# An antibody Fv against a helical face of the toxin RelE

The surface covered by this antibody Fv lay mostly on helices of RelE, an addiction module toxin from the Parcubacteria group. One helical stretch offered lysines and arginines, another offered amides and acids, and hydrophobic side chains came from the helices and neighboring strands and loops.

Target sequence: MYRVVLSRRYKTALKRFSRHKNFDQQLLENIVDTLARGESLLPKHHDHQLTGESQEYRECHVKNNILLMYQKHEDILLLLLVDLGTHDDLFR

Starting design: VH: QVQLVQSGAEVKKPGASVKVSCKASGYISLLSSINWVRQAPGQGLEWMGWIGFGDGITDYAQKVQGRVTMTADTSTSTAYMDLRSLRSDDTAVYYCARYSFLSPHRNFAVWGQGTTVTVSS VL: DIVMTQTPLSLSVTPGQPASISCKSSQSLVDDDGDTLLYWYLQKPGQPPQLLIYEASNRASGVPDRFSGSGSGTDFTLKISRVEAEDVGIYYCMQTLEKRYTFGQGTKVEIK

Here is the predicted structure of the unmutated complex.
């Protein structure tokens, strides 16, 4: 079981998105639980490593155009939730 | 959007045990805790302890330490609170409440309806 | 454990008049991100507690604007600008800074 750590960027974004009626908090929790167990996400979440200067990060699709950006540190069993938002939010 | 539904009222004699259930109506995160809070007639809220839903780690209030066991069954999304060696001053309404580490506001977002436990001779 | 102390423990208010409830914590409730983890709940007769104010000053969804929370650090206040009959119940402050969550003793609000 990975230990989950939330970045400040992630916490701030979560508060912003939690105000939207279409935000699916339960789905996000399910995705994070799956990652914390060390299990693979379903194909619909398009989980992948980013490229270029962001290659230390992974992203997956939550729902609608909302993405979760994260890191997995297998050596210390740490899952860092880095950011949450649209592509524009994450990569501006 | 998650609802917590608790088991029904109980009447017990001193020295008996009671086990109250708290079932979530939807998915509950492994990073959630289920907190148990009781309220004696005419009294305030008393936190009894919590159980981590995914890891089963517990922390109990000093007043009930040694008499309480909290458990969780992730396959049925149900938490349980077992209080032993009941005394008349354990007469209370027992609530479960969910806390999620992933919640944006870090509070008890959802409460069960309460379970009345009456301990009388 | 963080001790939460409410004053007064009981309040009898004429309808339409203001009410003010104080909550004091034994240590600061500000976390590493600068968020104040102090919450106000109302328990109406025969009901479970319901959230009024989160993070010291933010009204929960559906809470009328006559309710306001203020304060920081260790000293917090809940104000009701004009008390109505539906506001009767017991008000609790709660902290979630530490995982051993604690409540104030409660403040019973009644109508004269």
């Amino acid at each position: 079981m990975y230990r989950v750590v939330l970045s400040r960027r992630y916490k701030t974004a979560l508060k912003r998105f939690s105000r939207h009626k279409n935000f699916d908090q339960q789905l996000l929790e399910n995705i994070v639980d799956t990652l914390a167990r060390g299990e693979s996400l379903l194909p619909k979440h398009h989980d992948h490593q980013l490229t270029g200067e962001s290659q230390e990060y992974r992203e997956c699709h939550v729902k609608n155009n909302i993405l979760l950006m994260y890191q997995k540190h297998e050596d210390i069993l740490l899952l860092l939730l880095v950011d949450l938002g649209t592509h524009d939010d994450l990569f501006r | 959007q998650v609802q917590l539904v608790q088991s029904g009222a109980e009447v017990k004699k001193p020295g008996a045990s009671v086990k109250v259930s708290c079932k979530a109506s939807g998915y509950i995160s492994l990073l959630s805790s289920i907190n148990w809070v009781r309220q004696a007639p005419g009294q305030g809220l008393e936190w009894m302890g919590w159980i981590g839903f995914g890891d089963g780690i517990t922390d109990y209030a000093q007043k009930v330490q040694g008499r309480v066991t909290m458990t969780a069954d992730t396959s049925t999304s149900t938490a349980y609170m077992d209080l032993r060696s009941l005394r008349s001053d354990d007469t209370a309404v027992y609530y479960c409440a969910r806390y999620s580490f992933l919640s944006p506001h870090r509070n008890f977002a959802v409460w069960g309806q309460g379970t009345t436990v009456t301990v009388s001779s | 454990d963080i001790v939460m102390t409410q004053t007064p423990l009981s309040l009898s208010v004429t309808p339409g008049q203001p009410a003010s409830i104080s909550c004091k914590s034994s240590q600061s409730l500000v976390d590493d991100d600068g968020d104040t983890l102090l919450y106000w709940y109302l328990q109406k007769p025969g009901q479970p507690p319901q959230l009024l104010i989160y993070e010291a000053s933010n009204r929960a969804s559906g809470v009328p604007d006559r309710f306001s929370g203020s304060g920081s650090g260790t000293d917090f206040t809940l104000k009701i600008s004009r008390v109505e009959a539906e506001d009767v119940g017991i008000y609790y402050c709660m902290q979630t800074l530490e995982k051993r969550y604690t409540f104030g003793q409660g403040t019973k609000v009644e109508i004269k």

The structures and the effect of every swap were inferred from a computer model of the interface, and nothing was measured. Numbering is sequential along each chain. Binder residues are marked VH or VL, and unmarked residues belong to RelE.

## The VH loops and the target's Leu14

The first step combined VH Leu31Ile in CDR-H1 with VH Pro104Glu in CDR-H3. The leucine had rested on Val4, and the proline against Leu14, Lys15 and Ser18. The pair was predicted to be harmful, and the starting design remained the current lead. No reliable pose emerged, so contacts could not explain the result. Replacing a rigid ring with a flexible acid may have unsettled the loop, but neither swap was tested alone.

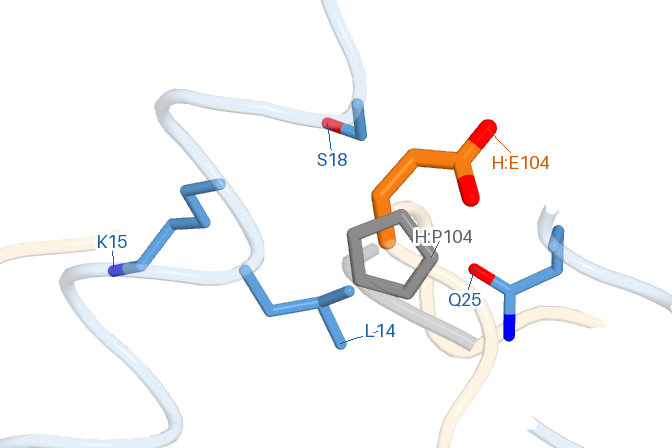
VH Pro104Glu is shown with Leu14, Lys15, Ser18 and Gln25, with the old side chain gray, the new one orange and target residues blue. Dashes in these pictures mark polar contacts in a single prediction; the text counts only contacts that most of the models share.

Next came VH Ser103Val, at a CDR-H3 serine that only grazed Leu14 and Gln25. This swap was predicted to be very helpful and entered the current lead. Valine packed against both residues, probably because its branched, nonpolar side chain filled space that serine had left open. Its neighbors also adjusted: the backbone hydrogen bond of VH Leu102 moved from Gln25 to Tyr10, VH Pro104 left Leu14 and Lys15 for Leu6, and VH His105 met Leu14.

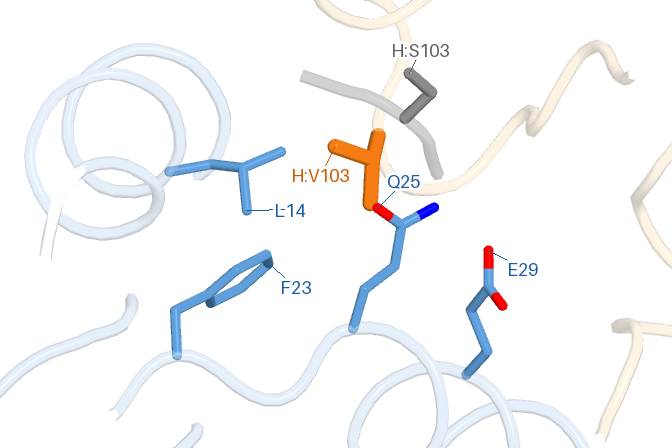
VH Ser103Val is shown among the target's Leu14, Phe23, Gln25 and Glu29.

## CDR-L1 and the middle of CDR-H3

VL Asp33Gly removed a CDR-L1 side chain that formed a salt bridge with Lys11, at a residue whose backbone hydrogen-bonded to Arg8. The change was predicted to be harmless, but brought no gain and was not kept. Glycine preserved the backbone bond, while the salt bridge disappeared, as did one between VL Asp35 and Lys15. These charge pairs therefore seemed dispensable, as ion pairs exposed to water often are.

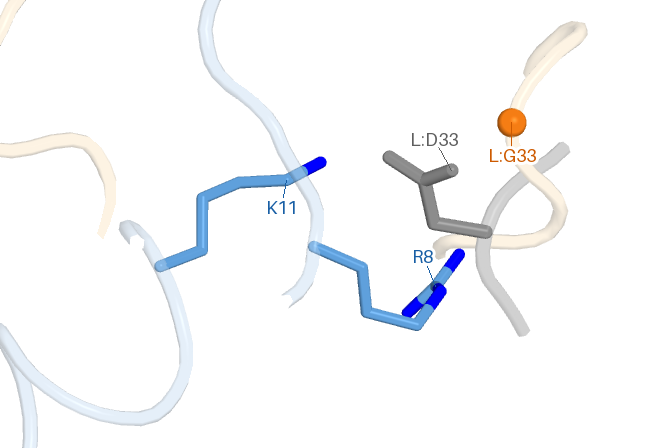
VL Asp33Gly appears beside the target's Arg8 and Lys11.

The following step paired VH Val103Trp, at the valine lying on Leu14 and Gln25, with VL Asp33Tyr, at the aspartate holding Arg8 and Lys11. Together they were predicted to be harmful and were dropped. Tryptophan kept the valine's partners and also reached Phe17, Phe23, Leu28 and Glu29, while tyrosine lay against Lys11 and bonded to the Leu6 backbone. However, hydrogen bonds from VH His105 to Ser18 and VL Tyr54 to Arg19 were lost. One or both rings may have made room by displacing their neighbors.

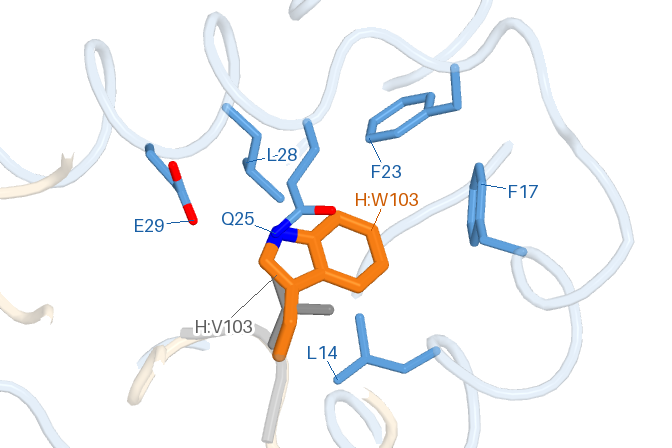
VH Val103Trp is drawn with the target's Leu14, Phe17, Phe23, Gln25, Leu28 and Glu29.

## The acidic helix and the adjoining strand

VH Ser100Thr added a methyl group to a CDR-H3 serine that hydrogen-bonded to Glu29. Predicted to be harmless but no better, it left the current lead unchanged. Threonine merely brushed Gln25 and Glu29, and the salt bridge from VH Arg98 to Glu29 also lapsed. The modelled interface apparently depended little on these polar links.

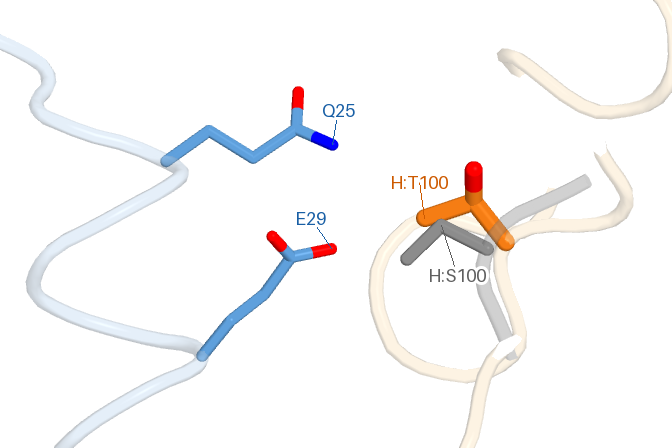
VH Ser100Thr is shown near the target's Gln25 and Glu29.

VH Leu102Tyr and VH Val103Tyr then changed adjacent residues. The leucine had packed against Glu29 and Val32 with its backbone bonded to Tyr10, and the valine had touched Leu14 and Gln25. This combination was predicted to be very harmful and was discarded. The complex could not be placed with confidence, leaving no new contacts to inspect. Neighboring aromatic rings may simply have been too bulky for the space.

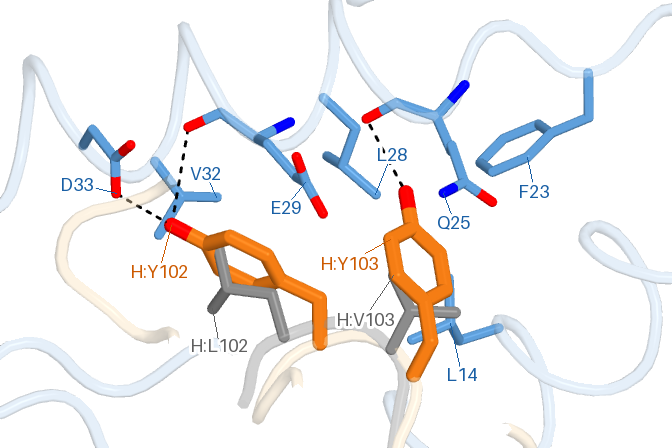
VH Leu102Tyr and VH Val103Tyr appear with the target's Leu14, Phe23, Gln25, Leu28, Glu29, Val32 and Asp33.

VH Phe101Trp enlarged the CDR-H3 ring that lay on the strand residues Val4 and Leu6. The prediction marked it as harmful, so phenylalanine stayed. Tryptophan gave up that packing and instead hydrogen-bonded to the Val4 backbone. Since this swap came alone, it suggested that close nonpolar contact with the strand was worth more than an added polar bond.

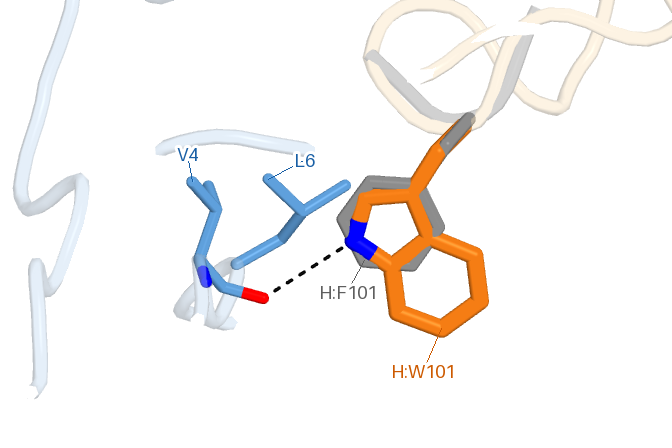
VH Phe101Trp is drawn beside the target's Val4 and Leu6.

VH Phe101Asp replaced the same ring over Val4 and Leu6, this time alongside VH Tyr27Ser. The CDR-H1 tyrosine had covered Glu29, Asn30 and Asp33, hydrogen-bonding to Asp33 and, through its backbone, to Gln26. The step was predicted to be harmful and was not retained. Serine bonded only to Gln26, and aspartate scarcely reached Leu6. Lost aromatic packing was the likely cost, though it could not be apportioned between the sites.

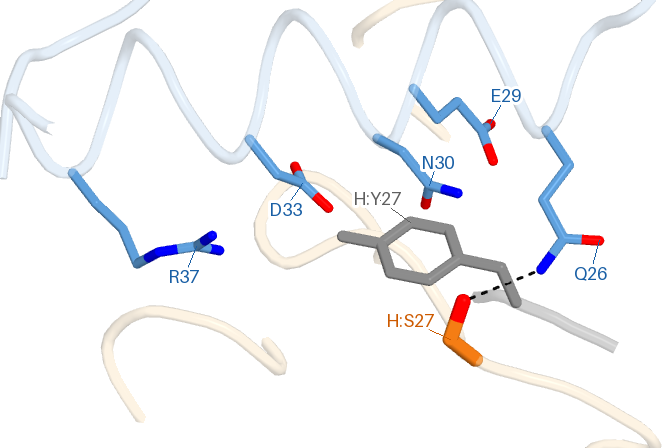
VH Tyr27Ser is shown with the target's Gln26, Glu29, Asn30, Asp33 and Arg37.

## Charge pairs at the target's Glu29 and Lys15

VH Arg98Lys and VL Asp35Glu each preserved a charge while altering its reach. The CDR-H3 arginine had paired with Glu29, and the CDR-L1 aspartate with Lys11 and Lys15. These swaps were predicted to be harmless, with no advantage, and neither was carried forward. Lysine still bridged to Glu29, whereas glutamate held only Lys15. The exact shape of these charged groups seemed to matter little.

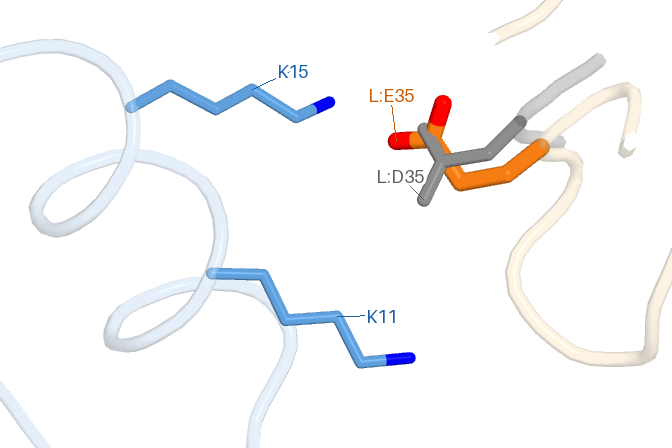
VL Asp35Glu appears with the target's Lys11 and Lys15.

The next step made VL Tyr54Arg in the framework and VL Glu55Asp in CDR-L2. The tyrosine had leaned on Lys15 and hydrogen-bonded to Arg19, and the glutamate had formed a salt bridge with Lys15. The predicted effect was very harmful, and the current lead stood. The new arginine put positive charge close to Arg19, while the shorter aspartate found no lasting partner. Repulsion from this basic patch was a plausible cause, although lost packing and the lost bridge could also have contributed.

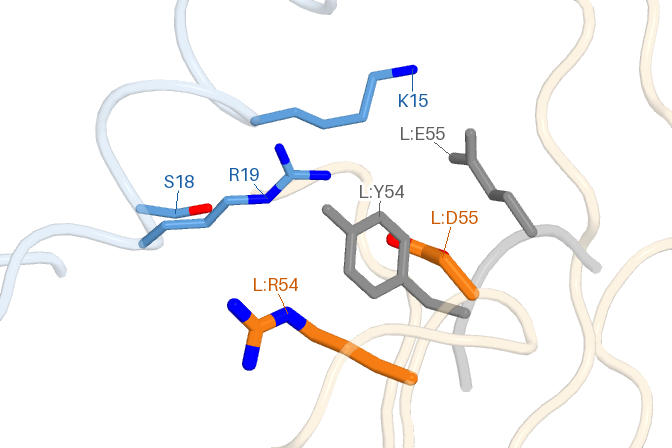
VL Tyr54Arg and VL Glu55Asp are shown with the target's Lys15, Ser18 and Arg19.

## CDR-H3 and CDR-H1 across the helices

VH Leu102Tyr was next combined with VH His105Ser. The leucine had sat against Glu29 and Val32, while the histidine had packed on Leu14 and Lys15 and bonded to Ser18. Predicted to be very harmful, the pair was set aside. Tyrosine kept the leucine's contacts, including the backbone bond to Tyr10, and added Val4 and Asp33, but VH Leu31 lost its hold on Val4. Serine retained only the Ser18 bond. Crowding by the ring or thinner cover over Leu14 could have been responsible.

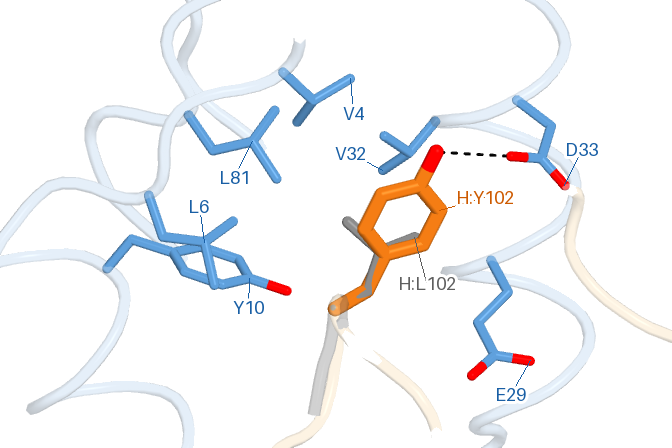
VH Leu102Tyr is drawn among the target's Val4, Leu6, Tyr10, Glu29, Val32, Asp33 and Leu81.

Another step joined VH Leu30Pro with VH Val103Ser. The CDR-H1 leucine had touched Asp33 and hydrogen-bonded to it through the backbone, and the valine had rested on Leu14 and Gln25. The outcome was predicted to be very harmful, and both swaps were abandoned. Proline, which has no amide hydrogen, lost the backbone bond. Serine made only glancing contacts, and the links from VH Leu102 to Tyr10 and VH Pro104 to Leu6 vanished. Undoing the earlier valine gain could have explained much of the decline, leaving proline's share uncertain.

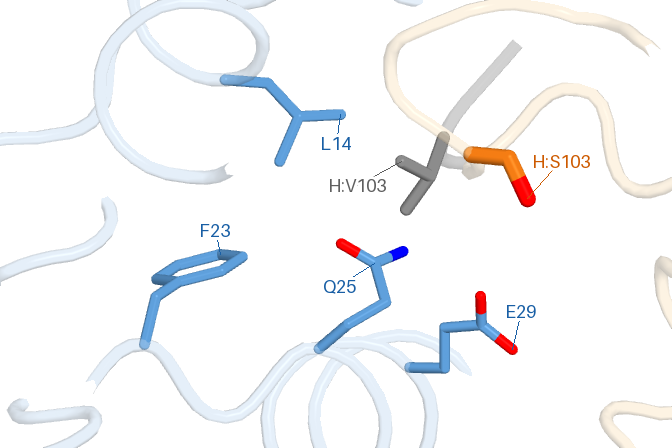
VH Val103Ser appears with the target's Leu14, Phe23, Gln25 and Glu29.

VH Leu102Tyr was also tried with VH Arg106Ser, replacing the leucine on Glu29 and Val32 and a CDR-H3 arginine that hydrogen-bonded to Gln25. This pairing too was predicted to be very harmful and was not adopted. Serine maintained the Gln25 bond, and tyrosine again extended to Val4 and Asp33. Every design carrying VH Tyr102 had now fared much worse, each with a different companion. That pattern implicated the tyrosine despite its extra contacts, though no step isolated it.

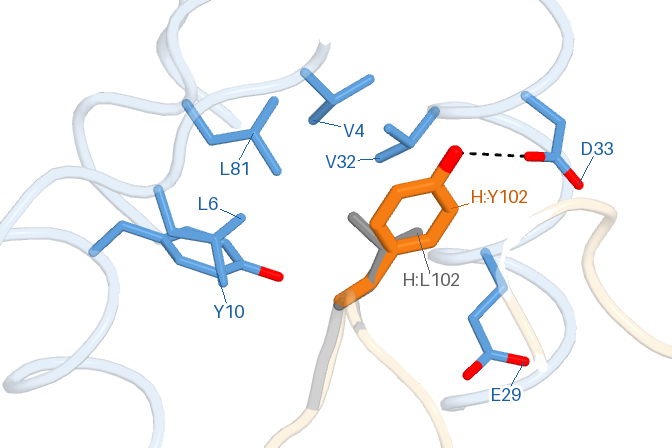
VH Leu102Tyr is shown with the target's Val4, Leu6, Tyr10, Glu29, Val32, Asp33 and Leu81.

VH Leu30Ile and VH His105Thr introduced beta-branched side chains. The leucine had engaged Asp33, and the histidine Leu14, Lys15 and Ser18. The two were predicted to be helpful and joined the current lead. Isoleucine kept the packing and backbone bond at Asp33 and also reached Met1, while threonine reproduced the histidine's contacts in a smaller volume. Nearby, VH Val2 met Gln26, and VH Arg98 traded its Glu29 salt bridge for a hydrogen bond to Gln25. A snugger fit was a reasonable explanation, with credit belonging to the pair.

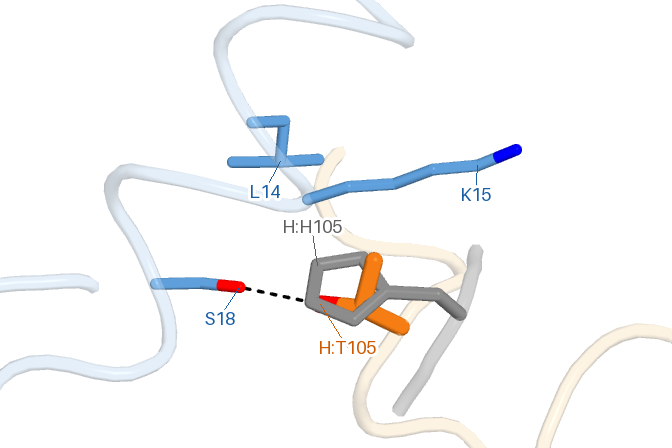
VH His105Thr is drawn beside the target's Leu14, Lys15 and Ser18.

## The target's Phe23 loop and basic helix

VH Ile57Glu came together with VH Arg106Leu. The CDR-H2 isoleucine had no persistent contact with RelE, whereas the arginine lay on Phe23 and hydrogen-bonded to Gln25 and the Ser18 backbone. This step was predicted to be helpful, and both swaps were carried forward. Leucine packed against Ser18 and Phe23 without those bonds, and salt bridges formed from VH Arg98 to Glu29 and VL Asp31 to Lys11. A nonpolar side chain may have suited Phe23 better. The glutamate stayed out of steady contact, but both swaps made the binder more negative, which might have complemented the basic helix.

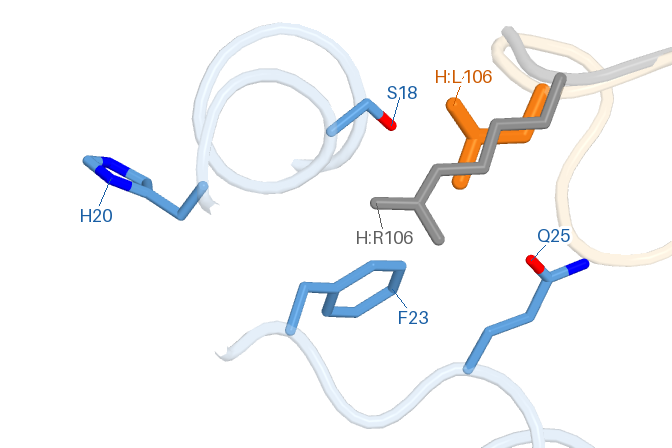
VH Arg106Leu appears with the target's Ser18, His20, Phe23 and Gln25.

VL Asp33Leu replaced the CDR-L1 aspartate, which now both packed against Lys11 and paired with its charge. The swap was predicted to be harmful, and aspartate remained. Leucine made only a backbone bond to Arg8, and VL Tyr54 lost contacts with Ser18 and Arg19, although VL Glu55 picked up Lys11. Because glycine had been tolerated here in an earlier lead, lost charge alone seemed an insufficient explanation. Hydrophobic bulk among charged neighbors was the likelier problem.

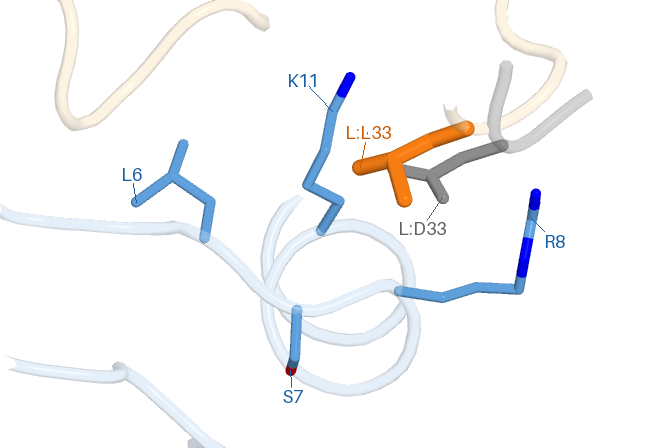
VL Asp33Leu is shown near the target's Leu6, Ser7, Arg8 and Lys11.

## The whole interface

The best design overall carried VH Leu30Ile, Ile57Glu, Ser103Val, His105Thr and Arg106Leu, with VL unchanged. Its interface was modelled with confidence and was predicted to be far better than the starting one.

Final design: VH: QVQLVQSGAEVKKPGASVKVSCKASGYISILSSINWVRQAPGQGLEWMGWIGFGDGETDYAQKVQGRVTMTADTSTSTAYMDLRSLRSDDTAVYYCARYSFLVPTLNFAVWGQGTTVTVSS VL: DIVMTQTPLSLSVTPGQPASISCKSSQSLVDDDGDTLLYWYLQKPGQPPQLLIYEASNRASGVPDRFSGSGSGTDFTLKISRVEAEDVGIYYCMQTLEKRYTFGQGTKVEIK

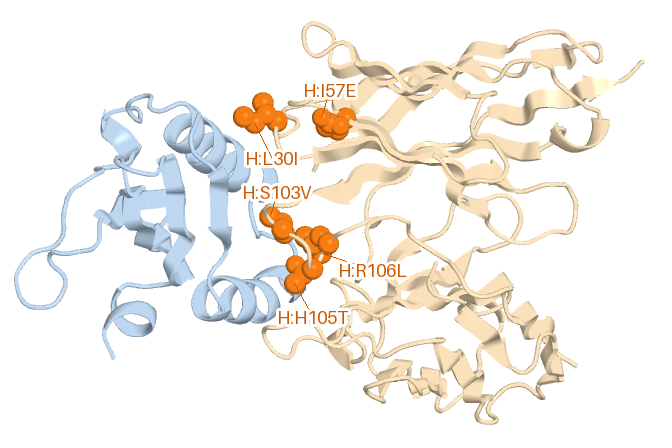
The final complex is shown with the target pale blue, the binder pale orange and the side chains that differ from the start as orange spheres.

The predictions favored a CDR-H3 with closely fitting, largely nonpolar side chains. The clearest evidence supported VH Val103, which finished against Phe23 and Gln25, and VH Phe101 on Val4 and Leu6. Around them, the preferred design placed VH Leu102 on Glu29 and Val32, compact VH Thr105 on Leu14, Lys15 and Ser18, and VH Leu106 on Phe23, although these choices rested on paired swaps. In CDR-H1, it kept aromatic VH Tyr27 over the acidic helix and used aliphatic VH Ile30, whose backbone could bond to Asp33.

Opposite the basic helix, the predictions favored VL Tyr54 and acidic side chains at VL 31, 33, 35 and 55, though some individual salt bridges were expendable. They disfavored designs with larger aromatic rings at VH 101 to 103, an acid at VH 101, serine at VH 103, hydrophobic bulk at VL 33, or arginine at VL 54 facing Arg19. On this surface, a side chain sized to its space generally fared better than one that touched more of the target.